Scientist: The target is protein-L-IsoD(D-D) O-methyltransferase from Megamonas, or possibly one domain of it: MTVITTIRKVTIDLENKAKQIAKDLSIPYVTRNNLGIDKIKQQENVDTVIVVKKDKLVLDLPTGEMFFHPNMAQVRMKRLRCGDIDNMLEAMGGREFLQNKTILDCTLGFASDAIISSYGVGPKGKVIGLEVNPLIALIVKDGLKTYLPTNYDLKSAMDNITVINQDYLSFLKEQADNSFDVIYFDPMFRHALTDSKSLNPLRQLADMRAVSHEALNEAKRVAKYRIVFKENSRSLEFSRLGFTKICGGKYAPIHYGVIDLN

The starting design is an 82-residue helical minibinder: MFSFNLFSYLVFLVEDEDKFEKFLKGNPKKYKKALKVMEEFVKHYENLGMGEELKEAFEKVKKDPTYKNFKKYFKIALKYMT

Where do they meet?

Colleague: Binder helix 1 lies along target F67, M72 and V75, helix 3 near target A192 and L199, and helix 5 against target R79 and P253. All structures and outcomes here are computed, with nothing measured at the bench.

Scientist: Edits always refer to the binder. Take F12M with K75S. F12 rests on target N71, Q74 and V75, while K75 grazes target R79.

Colleague: The pair is predicted to be tolerated, without displacing the start as the running best. M12 keeps N71 and V75, and S75 has no stable partner. The aromatic ring seems dispensable.

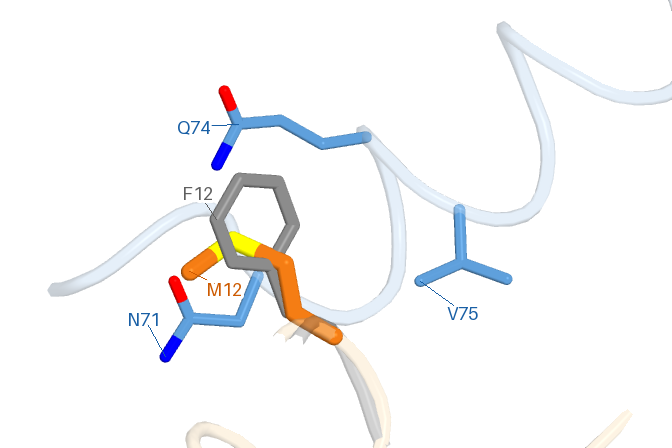
F12M near target N71, Q74 and V75, with the old side chain gray, the new one orange and target residues blue. In every panel, a dashed line is a polar contact in that particular model; the text counts only contacts that most of the models share.

Scientist: What about F4L, L78F and T82R? F4 sits against target M66, F110, F189 and P201, and L78 against M72 and R79. T82 touches R76, and its backbone hydrogen-bonds to Y256.

Colleague: These are expected to hurt. The binder shifts, L4 loses its hold and R82 only skims the target, although F78 adds V75 and R76. Leucine may fill the hydrophobic patch poorly, but any of the edits could contribute.

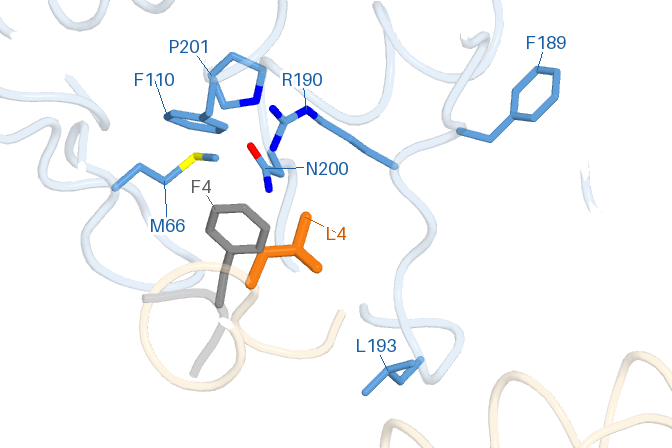
F4L near target M66, F110, F189 and P201.

Scientist: And E40Y with H44F? E40 hydrogen-bonds to target S196 and S198, and H44 to the backbone of A192.

Colleague: Little change is predicted. Y40 leans on target L199 and F44 brushes M188. The lost hydrogen bonds may be worth little, or be offset by new packing.

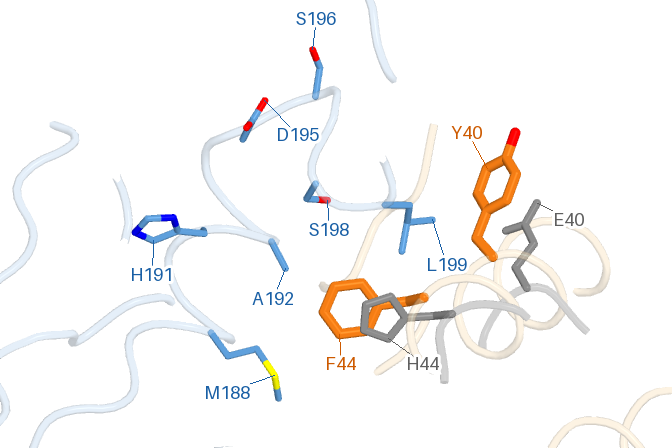
H44F and E40Y near target M188, A192, S196, S198 and L199.

Scientist: Consider E15K, Y45G and M50Y. E15 touches target V75, Y45 grazes M188 and A192, and M50 lies against N232, R234 and P253.

Colleague: This candidate is predicted to be severely damaging. No reliable bound arrangement emerges, so contacts cannot explain it. Glycine might weaken helix 3, though the charge reversal and the bulkier tyrosine are also suspects.

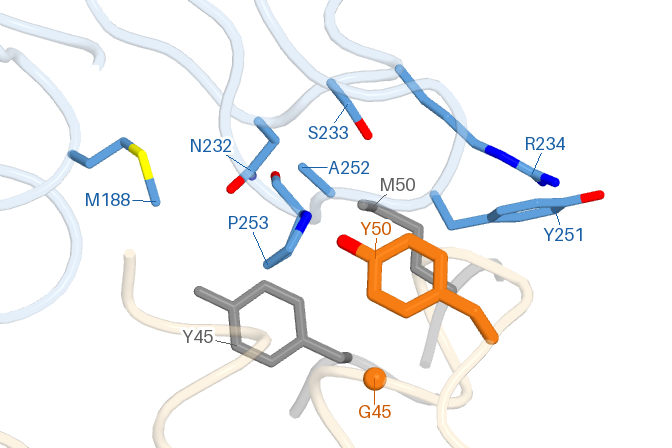
M50Y and Y45G near target M188, N232, R234 and P253.

Scientist: How do F2W and S3T fare? F2 just reaches target E65, and S3 has no lasting contact.

Colleague: They come out neutral in the predictions. W2 still only grazes E65 and T3 stays free, so the extra bulk apparently finds nothing to fill.

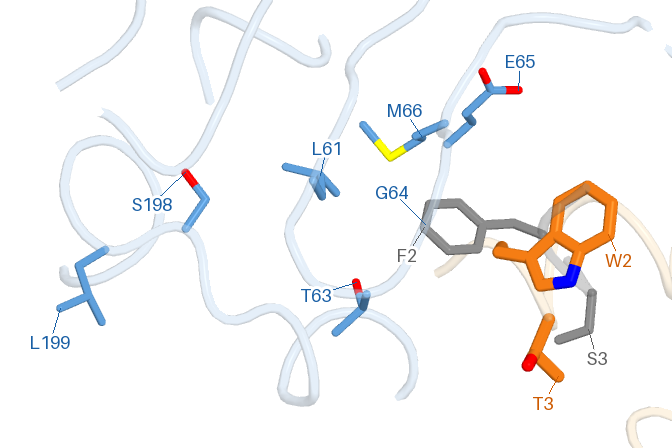
F2W and S3T near target T63, E65 and M66.

Scientist: Then F41H with K79D? F41 rests on target L199, and binder K79 on target P253.

Colleague: Both together are predicted to be tolerated. H41 leaves L199, while D79 forms a salt bridge with target R79. That attraction may just balance the lost contacts.

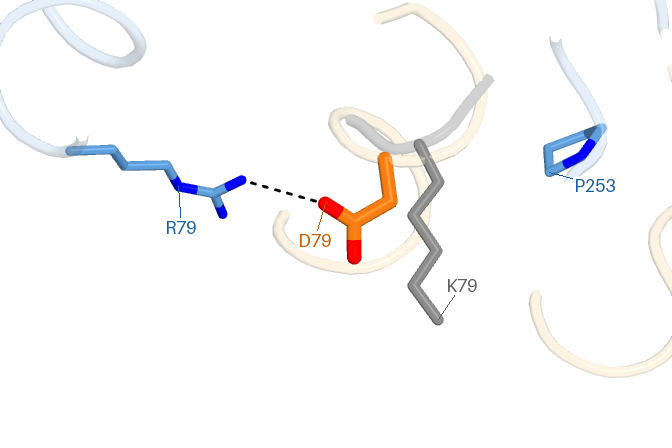
K79D near target R79 and P253.

Scientist: What of K75R and L78I? K75 brushes target R79, and L78 contacts M72 and R79.

Colleague: No real difference is expected. R75 puts a positive charge near target R79, while I78 keeps both partners, plausibly because it matches leucine in size and hydrophobicity.

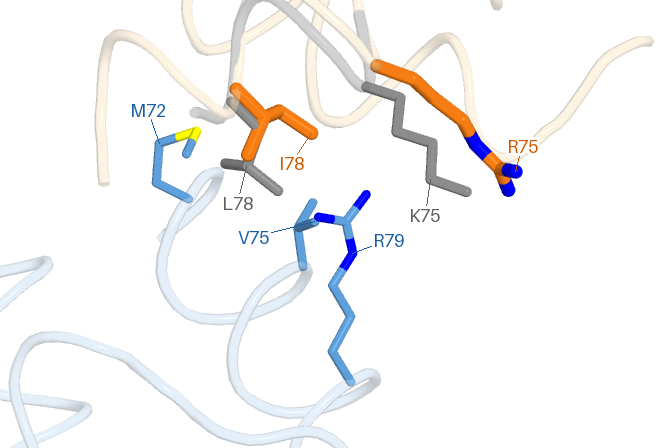
L78I and K75R near target M72, V75 and R79.

Scientist: Take S3D, F4Y and E15Q. S3 is free, F4 occupies the patch around target F110 and F189, and E15 touches V75.

Colleague: This is expected to help, and it becomes the running best. Y4 keeps F110 and F189 but not M66 or P201, Q15 stays on V75, and D3 has no partner. Binder E40 loses its hydrogen bonds. Neutral glutamine may suit valine better than a charge does, but the contacts don't explain the gain.

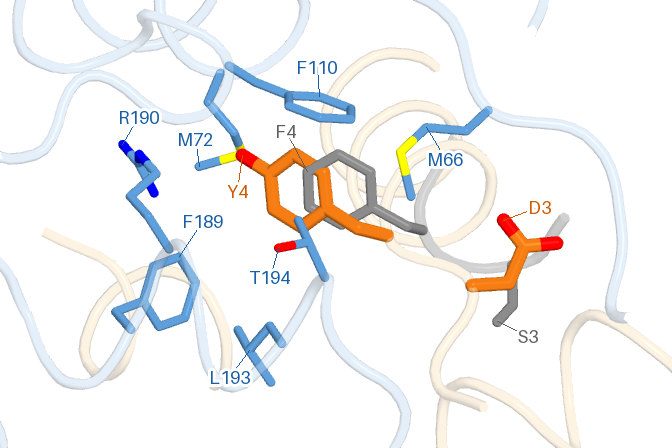
F4Y and S3D near target M66, F110 and F189.

Scientist: On that background, what about Y9L and K79P? Y9 skims target N71, and K79 rests on P253.

Colleague: The predicted effect is damaging. L9 and P79 keep much the same contacts, so the cause may lie in the backbone: proline lacks the amide hydrogen that a helix uses.

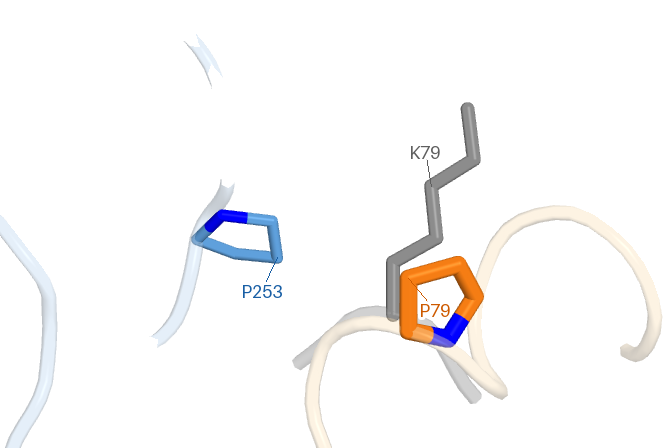
K79P near target P253.

Scientist: And M1D with L48T? M1 contacts target T63, while L48 has no regular partner.

Colleague: Predicted binding is about the same. D1 loosens on T63 and T48 reaches target L193, but the backbones of binder G49 and M81 lose hydrogen bonds to R234 and K230. Gains and losses may cancel.

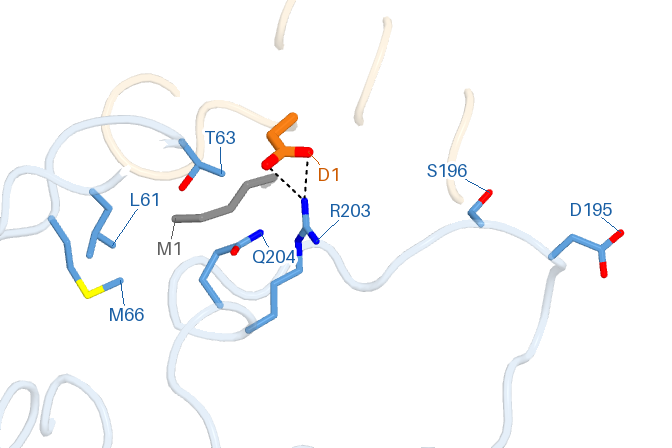
M1D near target L61, T63 and M66.

Scientist: How about F12P and M50L? F12 covers target N71, Q74 and V75, and M50 now touches R234 and P253.

Colleague: Expect these to hurt. P12 retains only N71, and L50 only R234. Besides shedding contacts, proline could distort helix 1.

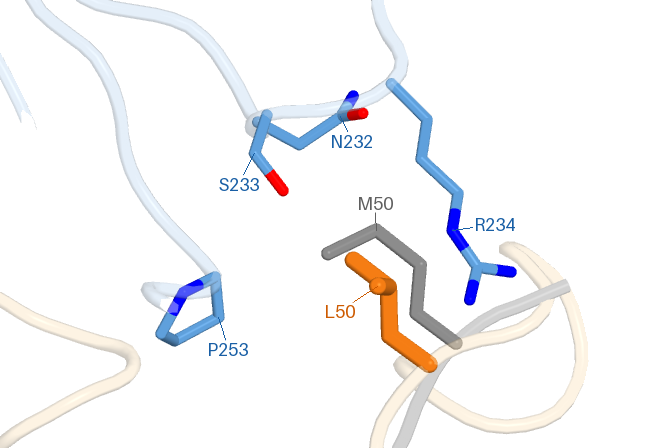
M50L near target N232, R234 and P253.

Scientist: Consider L78A with Y80F. L78 here lightly touches target M72, V75 and R79, and Y80 rests on P253.

Colleague: That candidate is predicted to be damaging. A78 merely grazes M72, F80 keeps P253, and binder Y4 and M81 lose F110 and K230 respectively. Alanine may be too small, though the missing tyrosine hydroxyl isn't ruled out.

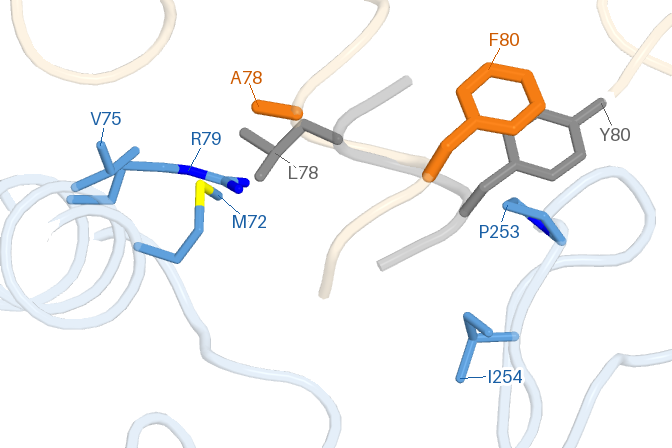
Y80F and L78A near target M72, V75, R79 and P253.

Scientist: What do F2N, F41K and M50L do? F2 and F41 now lack stable contacts, and M50 touches target R234 and P253.

Colleague: They are predicted to be tolerated, leaving the running best unchanged. N2 hydrogen-bonds to target T63 and the E65 backbone, K41 is free, and L50 again keeps only R234. This points to F12P as the earlier problem, unless N2 compensates here.

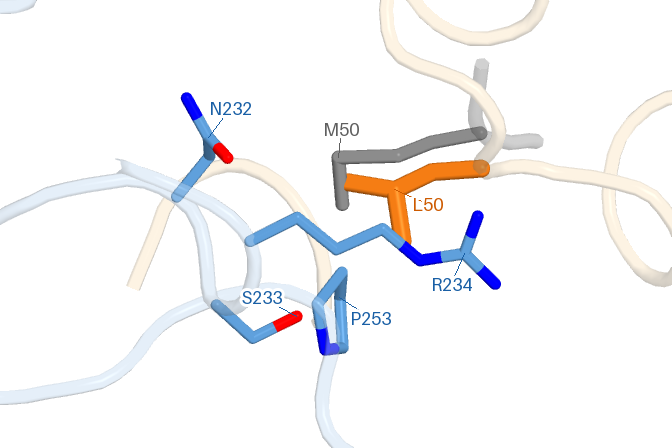
M50L near target N232, S233, R234 and P253.

Scientist: Then M1H with Y45W? M1 lies on target T63, and Y45 has no consistent contact.

Colleague: The predictions call this advantageous, so both edits carry forward. H1 only brushes T63, but W45 settles against target M188, N232 and I254. The broad indole probably fills a largely hydrophobic space that tyrosine leaves open, although neither edit appears alone.

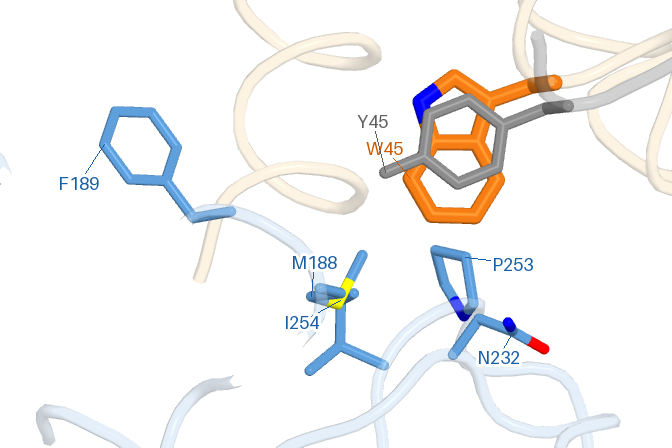
Y45W near target M188, N232 and I254.

Scientist: And F12N with Y80M? F12 contacts target N71, Q74 and V75, and Y80 contacts P253.

Colleague: These are expected to help, giving a new running best. N12 hydrogen-bonds to N71 and Q74 while still touching V75. M80 keeps P253, which binder W45 now reaches too. An amide can pair with the target's amides as phenylalanine and methionine cannot, a likely benefit, though M80 may share the credit.

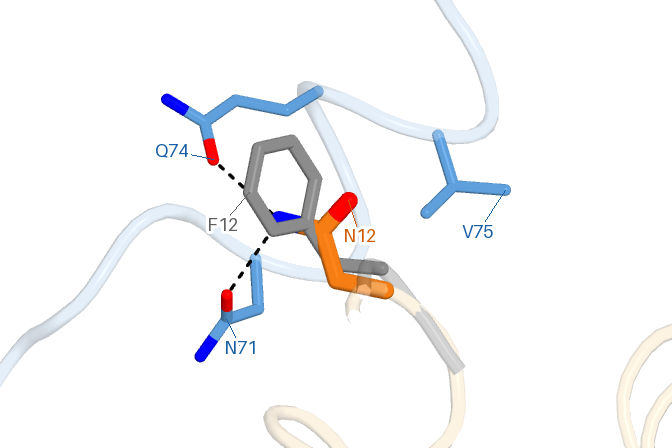
F12N near target N71, Q74 and V75.

Scientist: What about F2N with Y4S? F2 now skims target A192, and Y4 lies against F110 and F189.

Colleague: That is expected to hurt. The binder moves, N2 grazes target E65, and S4 trades the aromatic patch for P201 and a hydrogen bond to the E65 backbone. Since F2N was in a tolerated candidate, losing the ring is the likelier cause, consistent with F4L.

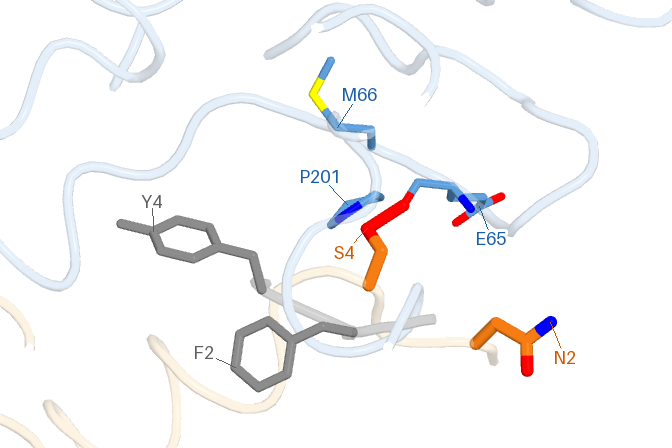
Y4S and F2N near target E65, M66 and P201, with the old binder overlaid on the new pose.

Scientist: Take G49I and L78D. The G49 backbone hydrogen-bonds to target R234, and L78 contacts V75 and R79.

Colleague: The prediction is strongly damaging. I49 meets target Y251 and D78 forms a salt bridge with R79, but the binder shifts, and its N5 and N12 lose their hydrogen bonds. The loop may need glycine's flexibility, and aspartate may be unwelcome beside V75.

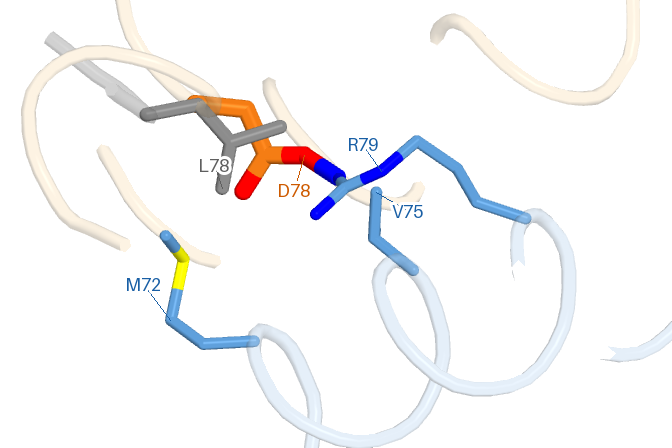
L78D near target M72, V75 and R79.

Scientist: Which design is best overall?

Colleague: The one carrying M1H, S3D, F4Y, F12N, E15Q, Y45W and Y80M, predicted with a confident interface to bind far better than the start: HFDYNLFSYLVNLVQDEDKFEKFLKGNPKKYKKALKVMEEFVKHWENLGMGEELKEAFEKVKKDPTYKNFKKYFKIALKMMT

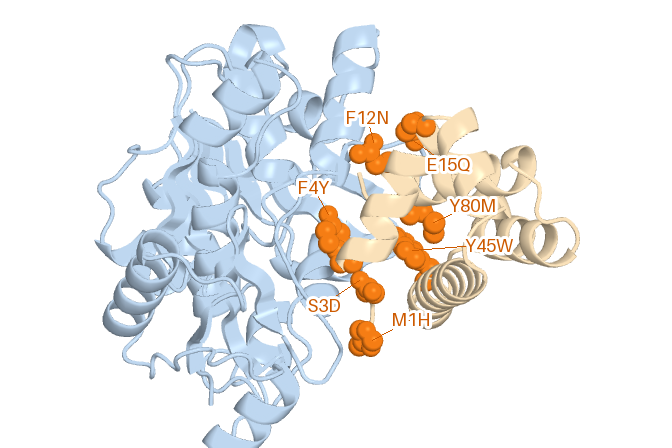
The final complex, with the target pale blue, the binder pale orange and side chains that differ from the start as orange spheres.

Scientist: So what does this target want?

Colleague: The predictions favor an aromatic ring at binder position 4 against target F110 and F189, tryptophan at 45 against M188, N232, P253 and I254, and asparagine at 12 pairing with N71 and Q74. Leucine or isoleucine suits 78 beside target R79, methionine suits 50 and 80 on P253, and glutamine fits at 15. The best design also keeps hydrogen bonds from binder N5 to target F67, and from the backbones of binder G49, M81 and T82 to target R234, K230 and Y256.

The predictions disfavor proline or glycine within the helices, smaller side chains at 4, alanine or aspartate at 78, and probably bulk at 49. Because the edits come in groups, each preference is an inference. A new salt bridge or hydrogen bond is not enough to improve predicted binding when other contacts are lost.